# Shaping a minibinder for a DUF6876 protein

The target is a DUF6876 domain-containing protein from Alphaproteobacteria, possibly one domain of it: MDKTEIGQFKNELAQFNGAERFYRHPMNQQILFTDGVKFFAERAGAFWLLDILATELNEIRKVEEFIVVRLNVTGSKAVLISDDGNDNVLHTKNISLTDAPEGEWKFYMVVADRDANDRVTMTTIMLPSEY

The starting design is a 74-residue minibinder: NLSEAELKAMSDAEWQKYLIKKFDEYVAEADEIKRNNSDPKVAKRLVAEAYAELKRLLDLAIALGVKSNYEEVQ

This is the structural model for those sequences.
């Protein structure tokens, strides 16, 4: 994806402003993602990102109401950094090889449901524009 | 557990099914660890150690370019 295509892609992502459809992660049934996140994963070839979020952050999302996720892509490498929205880093992962487009890509993980004992039962991955 | 040769021979659909199974096994082990370890620092460390096999499988699936199918929630 060249610089012009990346700019168009960012504009398309900004059009997602309220999720009407949700998708369930195949490995972790407590993780949902929005229309906009599905669009990102399809266009960026980045469903692997959703796999990482659904597994490596599974314990963290149960105790954090709101998580900011940043994917910083430089060349063929990336750094995934997640924080609590207050500059407290929760998780970091280096990604040695990716075809994802260059730049910084941002997502939220937000608690969507709890059971009668106040345990988190659903967390949604969304774009900031969908929050 | 499947050998590396068996893993590399799996289709995308077989990988998805296997990863679901391995995730379920990890969750069950993590729950047992938390049940058996009252010190939260010890439980956190053992849960992280239990994740290691699933992490290895995910890293391999990513390196192989495995694709997943995702379905809408009704």
């Amino acid at each position: 994806m060249d610089k012009t295509e990346i700019g168009q892609f960012k504009n398309e992502l900004a059009q997602f402003n309220g999720a009407e459809r949700f998708y369930r992660h195949p490995m972790n049934q407590q993780i949902l993602f929005t229309d906009g996140v599905k669009f990102f994963a399809e266009r960026a070839g980045a469903f692997w990102l959703l796999d990482i979020l659904a597994t490596e952050l599974n314990e963290i999302r149960k105790v954090e109401e709101f998580i900011v996720v940043r994917l910083n892509v430089t060349g063929s490498k990336a750094v995934l950094i997640s924080d609590d929205g207050n500059d407290n880093v929760l998780h970091t992962k280096n990604i040695s090889l990716t075809d994802a487009p260059e730049g910084e890509w941002k997502f939220y993980m937000v608690v969507a449901d709890r059971d009668a004992n106040d345990r988190v039962t659903m967390t949604t991955i969304m774009l900031p524009s969908e929050y | 557990n499947l050998s590396e040769a068996e893993l590399k021979a799996m289709s995308d659909a077989e990988w998805q099914k296997y990863l679901i199974k391995k995730f379920d096994e990890y969750v069950a082990e993590a729950d047992e660890i938390k049940r058996n370890n009252s010190d939260p620092k010890v439980a956190k460390r053992l849960v992280a150690e239990a994740y290691a096999e699933l992490k290895r499988l995910l890293d391999l699936a990513i390196a192989l370019g495995v694709k997943s199918n995702y379905e809408e929630v009704q």

Every structure and outcome here comes from comparing computer models of the interface, and nothing is measured. Residues belong to the binder unless marked as the target's.

In the starting design, helix 2 covers target P26 and M27 with Q16, L19, I20 and F23. Helix 3 lays Y51, L54, L58 and I62 along the target's helical stretch from W48 to E56. In the tail, Y70 lies against target F33 and F47, while E71 and V73 pair their backbones with a target strand. Each step mutates the working design, the best one so far.

## The helical face and the tail

Q: What do Y51R and E71F do in step 1? Y51 packs against and hydrogen-bonds to target T55 and E56, and E71 shares a backbone hydrogen bond with target R24.

A: Predicted binding is weaker, so both are dropped. R51 only grazes target T55 and E56, and F71 loses the backbone bond. Either loss could be responsible.

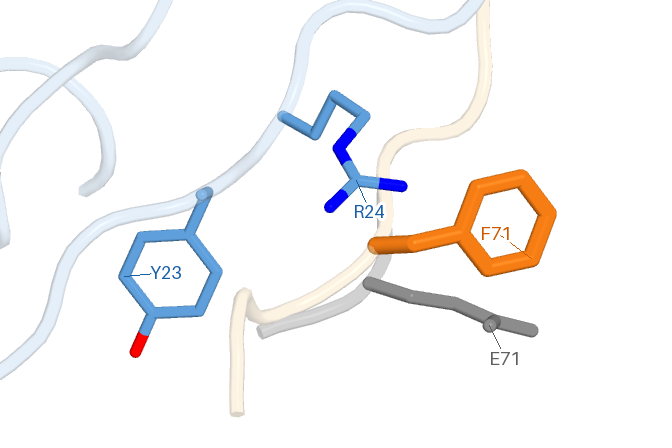
E71F near target Y23 and R24, with the old side chain gray, the new one orange and target residues blue. Dashes in these pictures mark polar contacts in a single prediction; the text follows the consensus of the predictions, so the two can differ.

Q: Step 2 pairs L19A with I62L. What follows, given that L19 touches target M27 and I62 rests on target W48 and I52?

A: The pair is computed to be unfavorable and is discarded. A19 still reaches target M27, but L62 has no stable contact, and I20 leaves target P26 and M27. Poorer nonpolar packing is the likely cost.

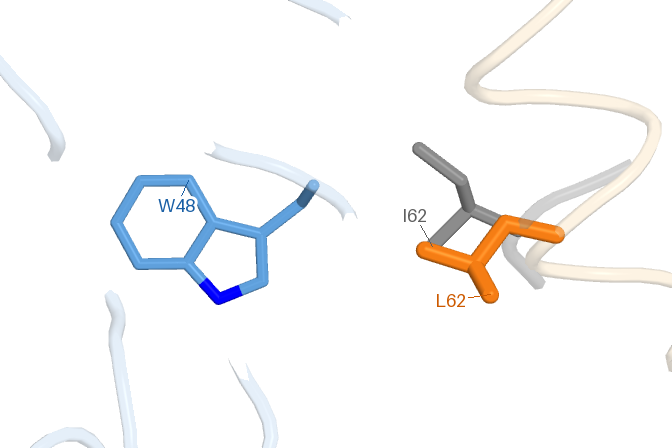
I62L near target W48, with the old binder laid onto the new pose.

Q: How do Y51H and N69T fare in step 3? Y51 bonds to target T55 and E56, while N69 only brushes target P26.

A: Predicted binding is about the same, and the working design stands. H51 packs against target E56 without the hydrogen bonds, and T69 remains peripheral. A ring at position 51 may matter more than those bonds.

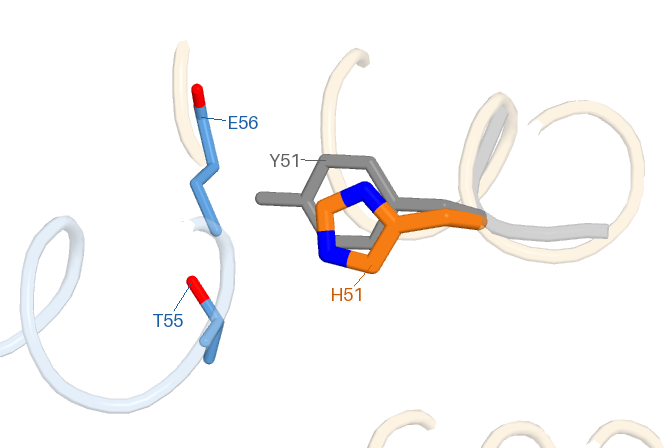
Y51H beside target T55 and E56.

Q: L19 touches target M27, and E71 pairs with the backbone of target R24. What happens with L19F and E71K in step 4?

A: They are predicted to destabilize the complex and are not kept. Both contacts survive, but L58 moves from target M27 and T55 to target D51 and I52. The bulkier F19 may disturb neighboring packing.

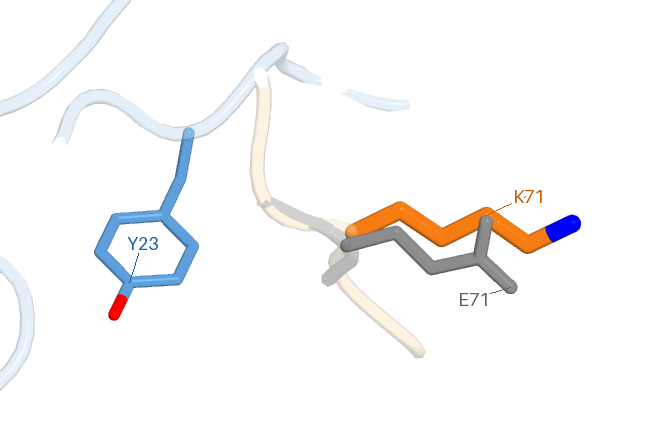
E71K beside target Y23.

Q: What about F23K, Y70V and V73L in step 5? F23 covers target M27, N28, T55 and N58. Y70 contacts target H25, P26, F33 and F47 and hydrogen-bonds to target D51, while V73 lies along target F22 to R24.

A: Predicted binding is far weaker, and the set is rejected. The binder cannot be placed reliably, so its new contacts are unknown. Removing two well-packed rings at once is a plausible cause.

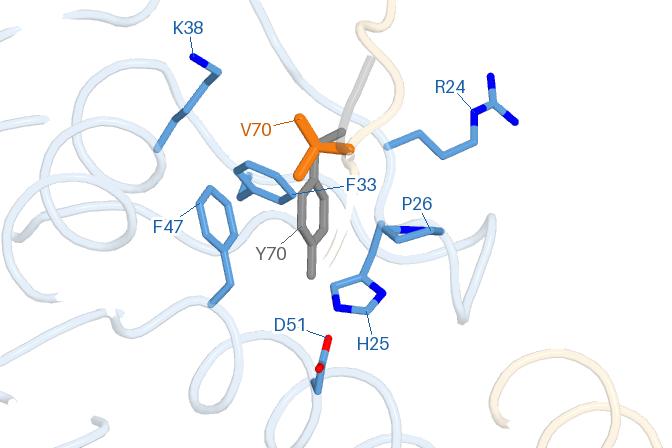
Y70V with target H25, P26, F33, F47 and D51.

Q: V47 grazes target E59, E71 bonds to target R24, and E72 touches target Y23 and forms a salt bridge with target R21. What comes of V47K, E71Y and E72Y in step 6?

A: The combination is computed to be unfavorable and is left behind. The binder shifts, K47 takes over K34's salt bridge to target E59, and neither tyrosine finds a lasting contact. The tail seems to lose its hold with little gained in return.

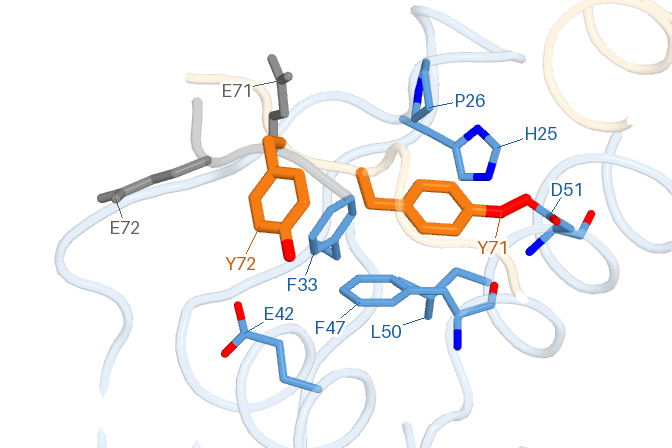
E71Y and E72Y near target P26, F33 and F47, with the old binder laid onto the new pose.

Q: Step 7 introduces Q16I, Y70Q and E71M. Q16 touches target P26, Y70 spans target H25, P26, F33, F47 and D51, and E71 bonds to target R24. How does the complex respond?

A: The mutations are predicted to destabilize it greatly, and none is retained. M71 keeps the backbone bond, but I16 hardly reaches target P26, and Q70 holds only target F33 and F47. Losing the tyrosine's broad packing and hydrogen bond probably contributes, though it is not tested alone.

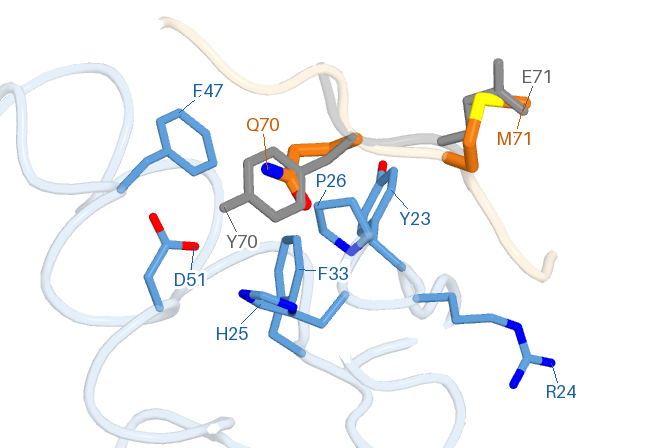
Y70Q and E71M with target R24, P26, F33, F47 and D51.

Q: What do Q16I, F23Y and E72P do in step 8? Q16 meets target P26, F23 covers target M27, N28, T55 and N58, and E72 contacts target R21 and Y23.

A: They are computed to be strongly unfavorable and are dropped. The model gives no trustworthy placement. An added hydroxyl might crowd position 23, or proline might distort the tail, but both ideas are conjecture.

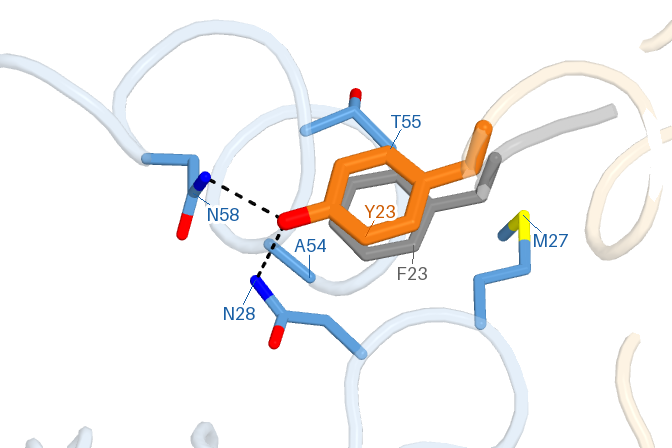
F23Y with target M27, N28, A54, T55 and N58.

Q: Step 9 combines F23S, K55W and E72F. F23 spans target M27, N28, T55 and N58, K55 sits near the like charge of target K93, and E72 pairs with target R21. What results?

A: Predicted binding is weaker, so the working design is unchanged. In a shifted pose, S23 bonds to the backbone of target M27, W55 meets target T55 and E56, and F72 reaches target Y23, P26, F33 and F47. These gains apparently cannot replace the lost helix 2 packing and salt bridge.

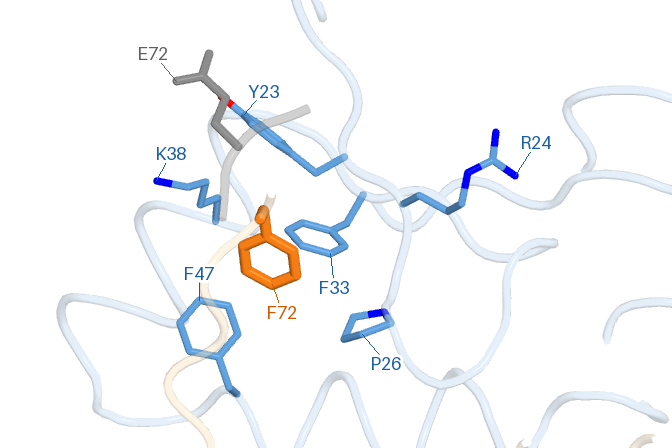
E72F near target Y23, P26, F33 and F47, with the old binder laid onto the new pose.

## In and around helices 2 and 3

Q: What does L19F do alone in step 10, replacing a leucine that touches target M27?

A: It is predicted to destabilize the complex and is discarded. F19 keeps that contact, but L58 again leaves target M27 and T55. This supports the inference from step 4 that a ring here upsets nearby packing.

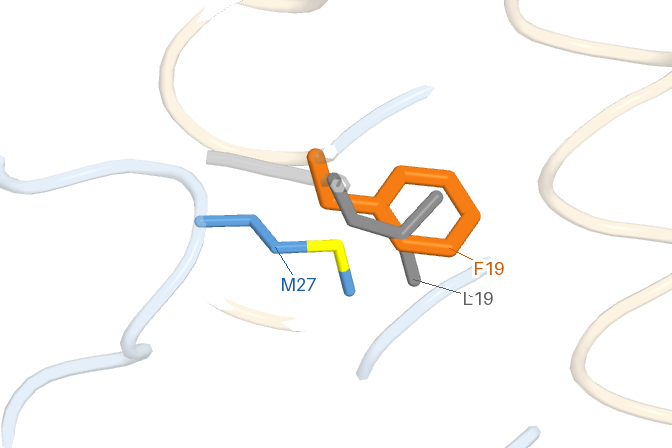
L19F beside target M27.

Q: Neither Y18 on helix 2 nor E53 on helix 3 touches the target consistently. How do Y18L and E53D fare in step 11?

A: Predicted binding is stronger, and both enter the working design. Neither new residue makes a lasting contact. L58 gains target D51, while Y51 loses its hydrogen bond to target E56. The contacts do not explain the improvement.

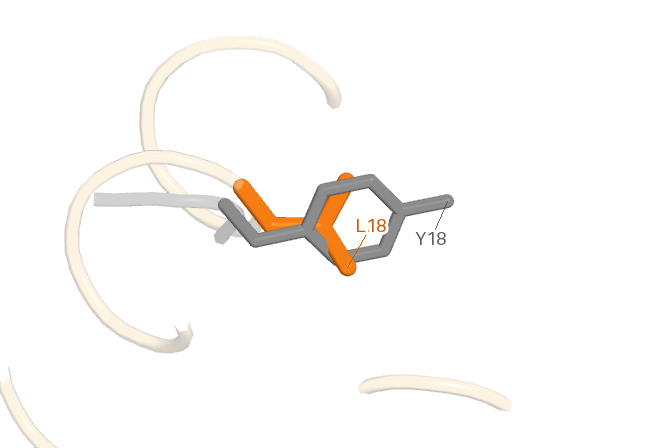
Y18L, with no target residue close enough to draw.

Q: Y51 now packs against target T55 and E56 and hydrogen-bonds to the former. What does Y51N do in step 12?

A: It is computed to be unfavorable, so tyrosine stays. N51 scarcely reaches target E56. Asparagine can form hydrogen bonds, but it probably lacks the reach and flat surface of a ring.

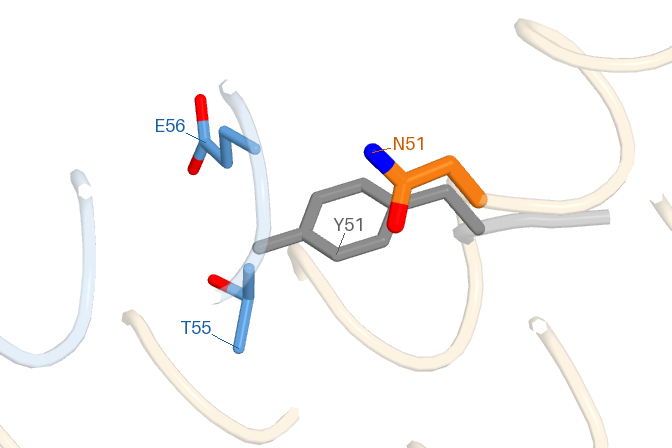
Y51N beside target T55 and E56.

Q: What follows from D24N, Y26A and L54F in step 13? D24 has no regular target contact, Y26 brushes target E59, and L54 touches target T55.

A: The trio is predicted to stabilize the complex and is carried forward. F54 spans target M27 and T55, N24 and A26 stay off the interface, and Y51 moves its hydrogen bonding to target N58 and E59. The larger ring may fill space better, but no single mutation can take the credit.

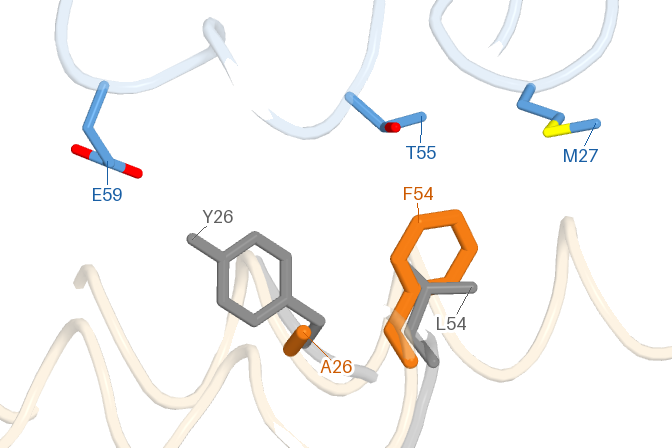
L54F and Y26A with target M27, T55 and E59.

## The tail loop and the neighboring helices

Q: S68 lies at the fringe of target P26, M27 and D51. What does S68M do in step 14?

A: It is computed to be favorable and joins the working design. M68 settles against target P26 and M27, and Y70 picks up contact with target H25. A long, flexible, nonpolar side chain probably covers this hydrophobic patch better than serine can.

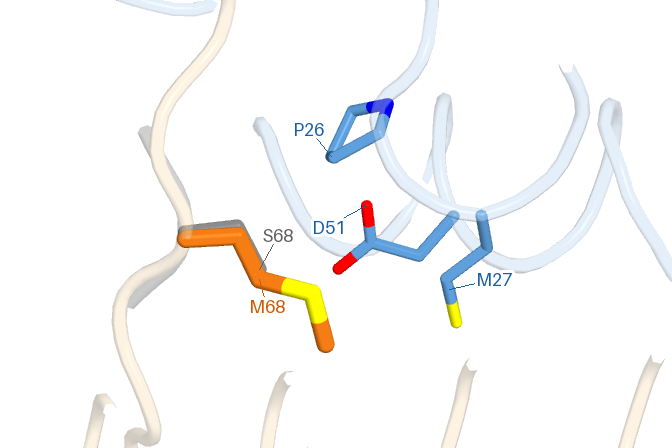
S68M beside target P26, M27 and D51.

Q: How do F23S, Y70W and V73Q fare in step 15? F23 still covers target M27, N28, T55 and N58, Y70 spans target H25, P26, F33, F47 and D51, and V73 pairs with target F22.

A: Predicted binding is weaker, and all are dropped. S23 bonds to the backbone of target M27, and W70 bonds to target D51 but misses target H25 and F33. Q73 loses the strand pairing, and M68 leaves its patch. The cost is probably spread over several sites.

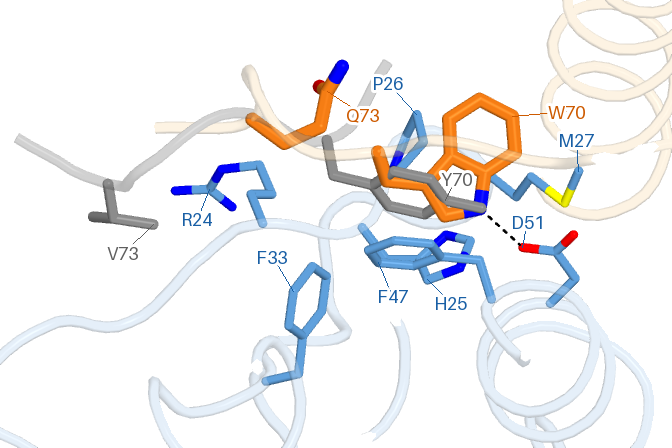
Y70W and V73Q with target R24, P26, M27, F47 and D51.

Q: Y51 now hydrogen-bonds to target N58 and E59 and leans on the latter. What happens when Y51F removes its hydroxyl in step 16?

A: The mutation is computed to be roughly neutral and is not adopted. F51 still rests on target E59 without those bonds. As with histidine earlier, the ring seems to be the useful feature.

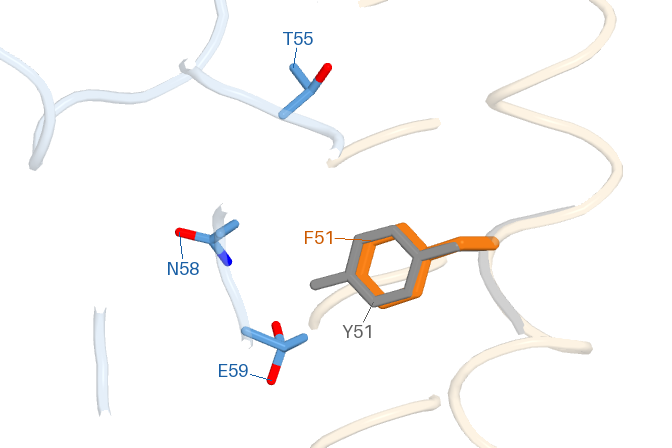
Y51F beside target T55, N58 and E59.

Q: What does M68N do in step 17, where methionine lies against target P26 and M27?

A: It is predicted to destabilize the complex, so methionine remains. N68 trades that packing for a hydrogen bond to target D51. Together with the serine result, this suggests that nonpolar coverage is worth more here than a polar contact.

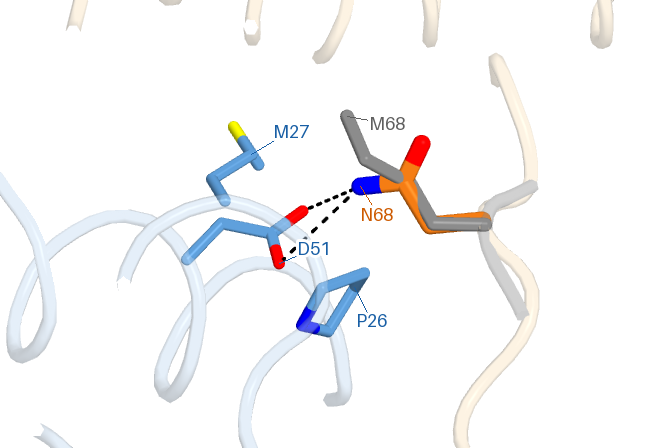
M68N beside target P26, M27 and D51.

Q: I20 touches target P26 and M27, F54 touches target M27 and T55, and E72 forms a salt bridge with target R21. What comes of I20M, F54V and E72Q in step 18?

A: Predicted binding hardly changes, and the working design stands. M20 keeps both contacts, while V54 only skims target M27. The tail rearranges, with Q72 taking over the backbone bond to target R24 and E71 forming a salt bridge with target K38. Gains may offset losses, or the F54 ring may be dispensable.

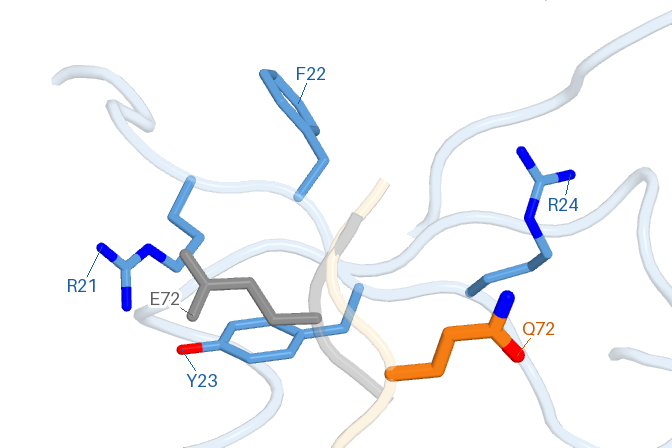
E72Q with target R21, F22, Y23 and R24.

Q: What about K34R and M68F in step 19? K34 forms a salt bridge with target E59 near the like charge of target K62, and M68 covers target P26 and M27.

A: The pair is computed to make little difference and is not kept. R34 preserves the salt bridge, and F68 lies against target M27 and D51. Each probably supplies much the same chemistry as the residue it replaces.

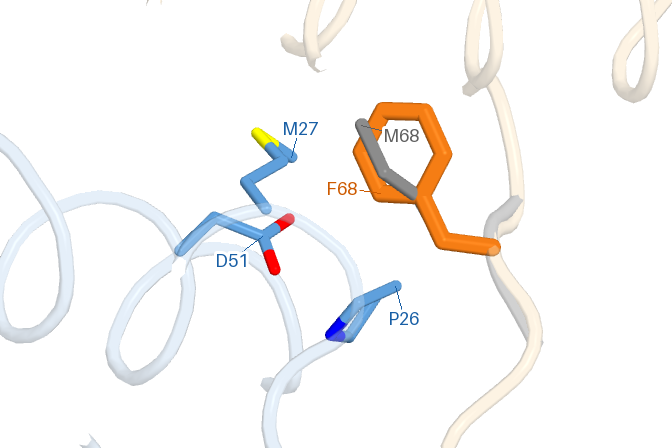
M68F beside target P26, M27 and D51.

## The whole interface

The best design is the one from step 14, carrying Y18L, D24N, Y26A, E53D, L54F and S68M. Its predicted binding is far stronger than the starting design's, and its interface is modelled with confidence.

Final sequence: NLSEAELKAMSDAEWQKLLIKKFNEAVAEADEIKRNNSDPKVAKRLVAEAYADFKRLLDLAIALGVKMNYEEVQ

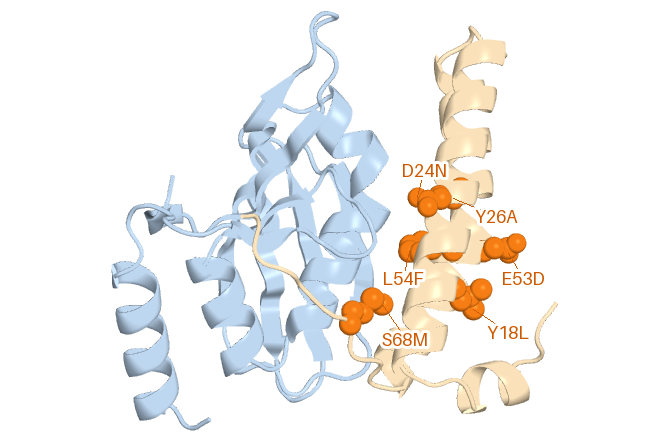
The final complex, with the target pale blue, the binder pale orange and side chains that differ from the start as orange spheres.

The predictions favor nonpolar cover over target P26 and M27, supplied by L19, I20, F23, F54 and M68, with L58 and I62 continuing along the target helix. Single mutations give the clearest guidance: leucine over phenylalanine at 19, an aromatic ring at 51 with or without a hydroxyl, and a large nonpolar side chain at 68.

They also favor keeping F23, Y70 and a tail that pairs with target F22 to R24, although that evidence comes from combined mutations. Salt bridges link K34, K55, D59 and E72 to target E59, E56, K93 and R21 respectively, but their individual value is untested. The changes to avoid, by these predictions, are short polar residues at 51 or 68, extra bulk at 19, and combinations that replace F23 or Y70 or pull the tail off the target strand.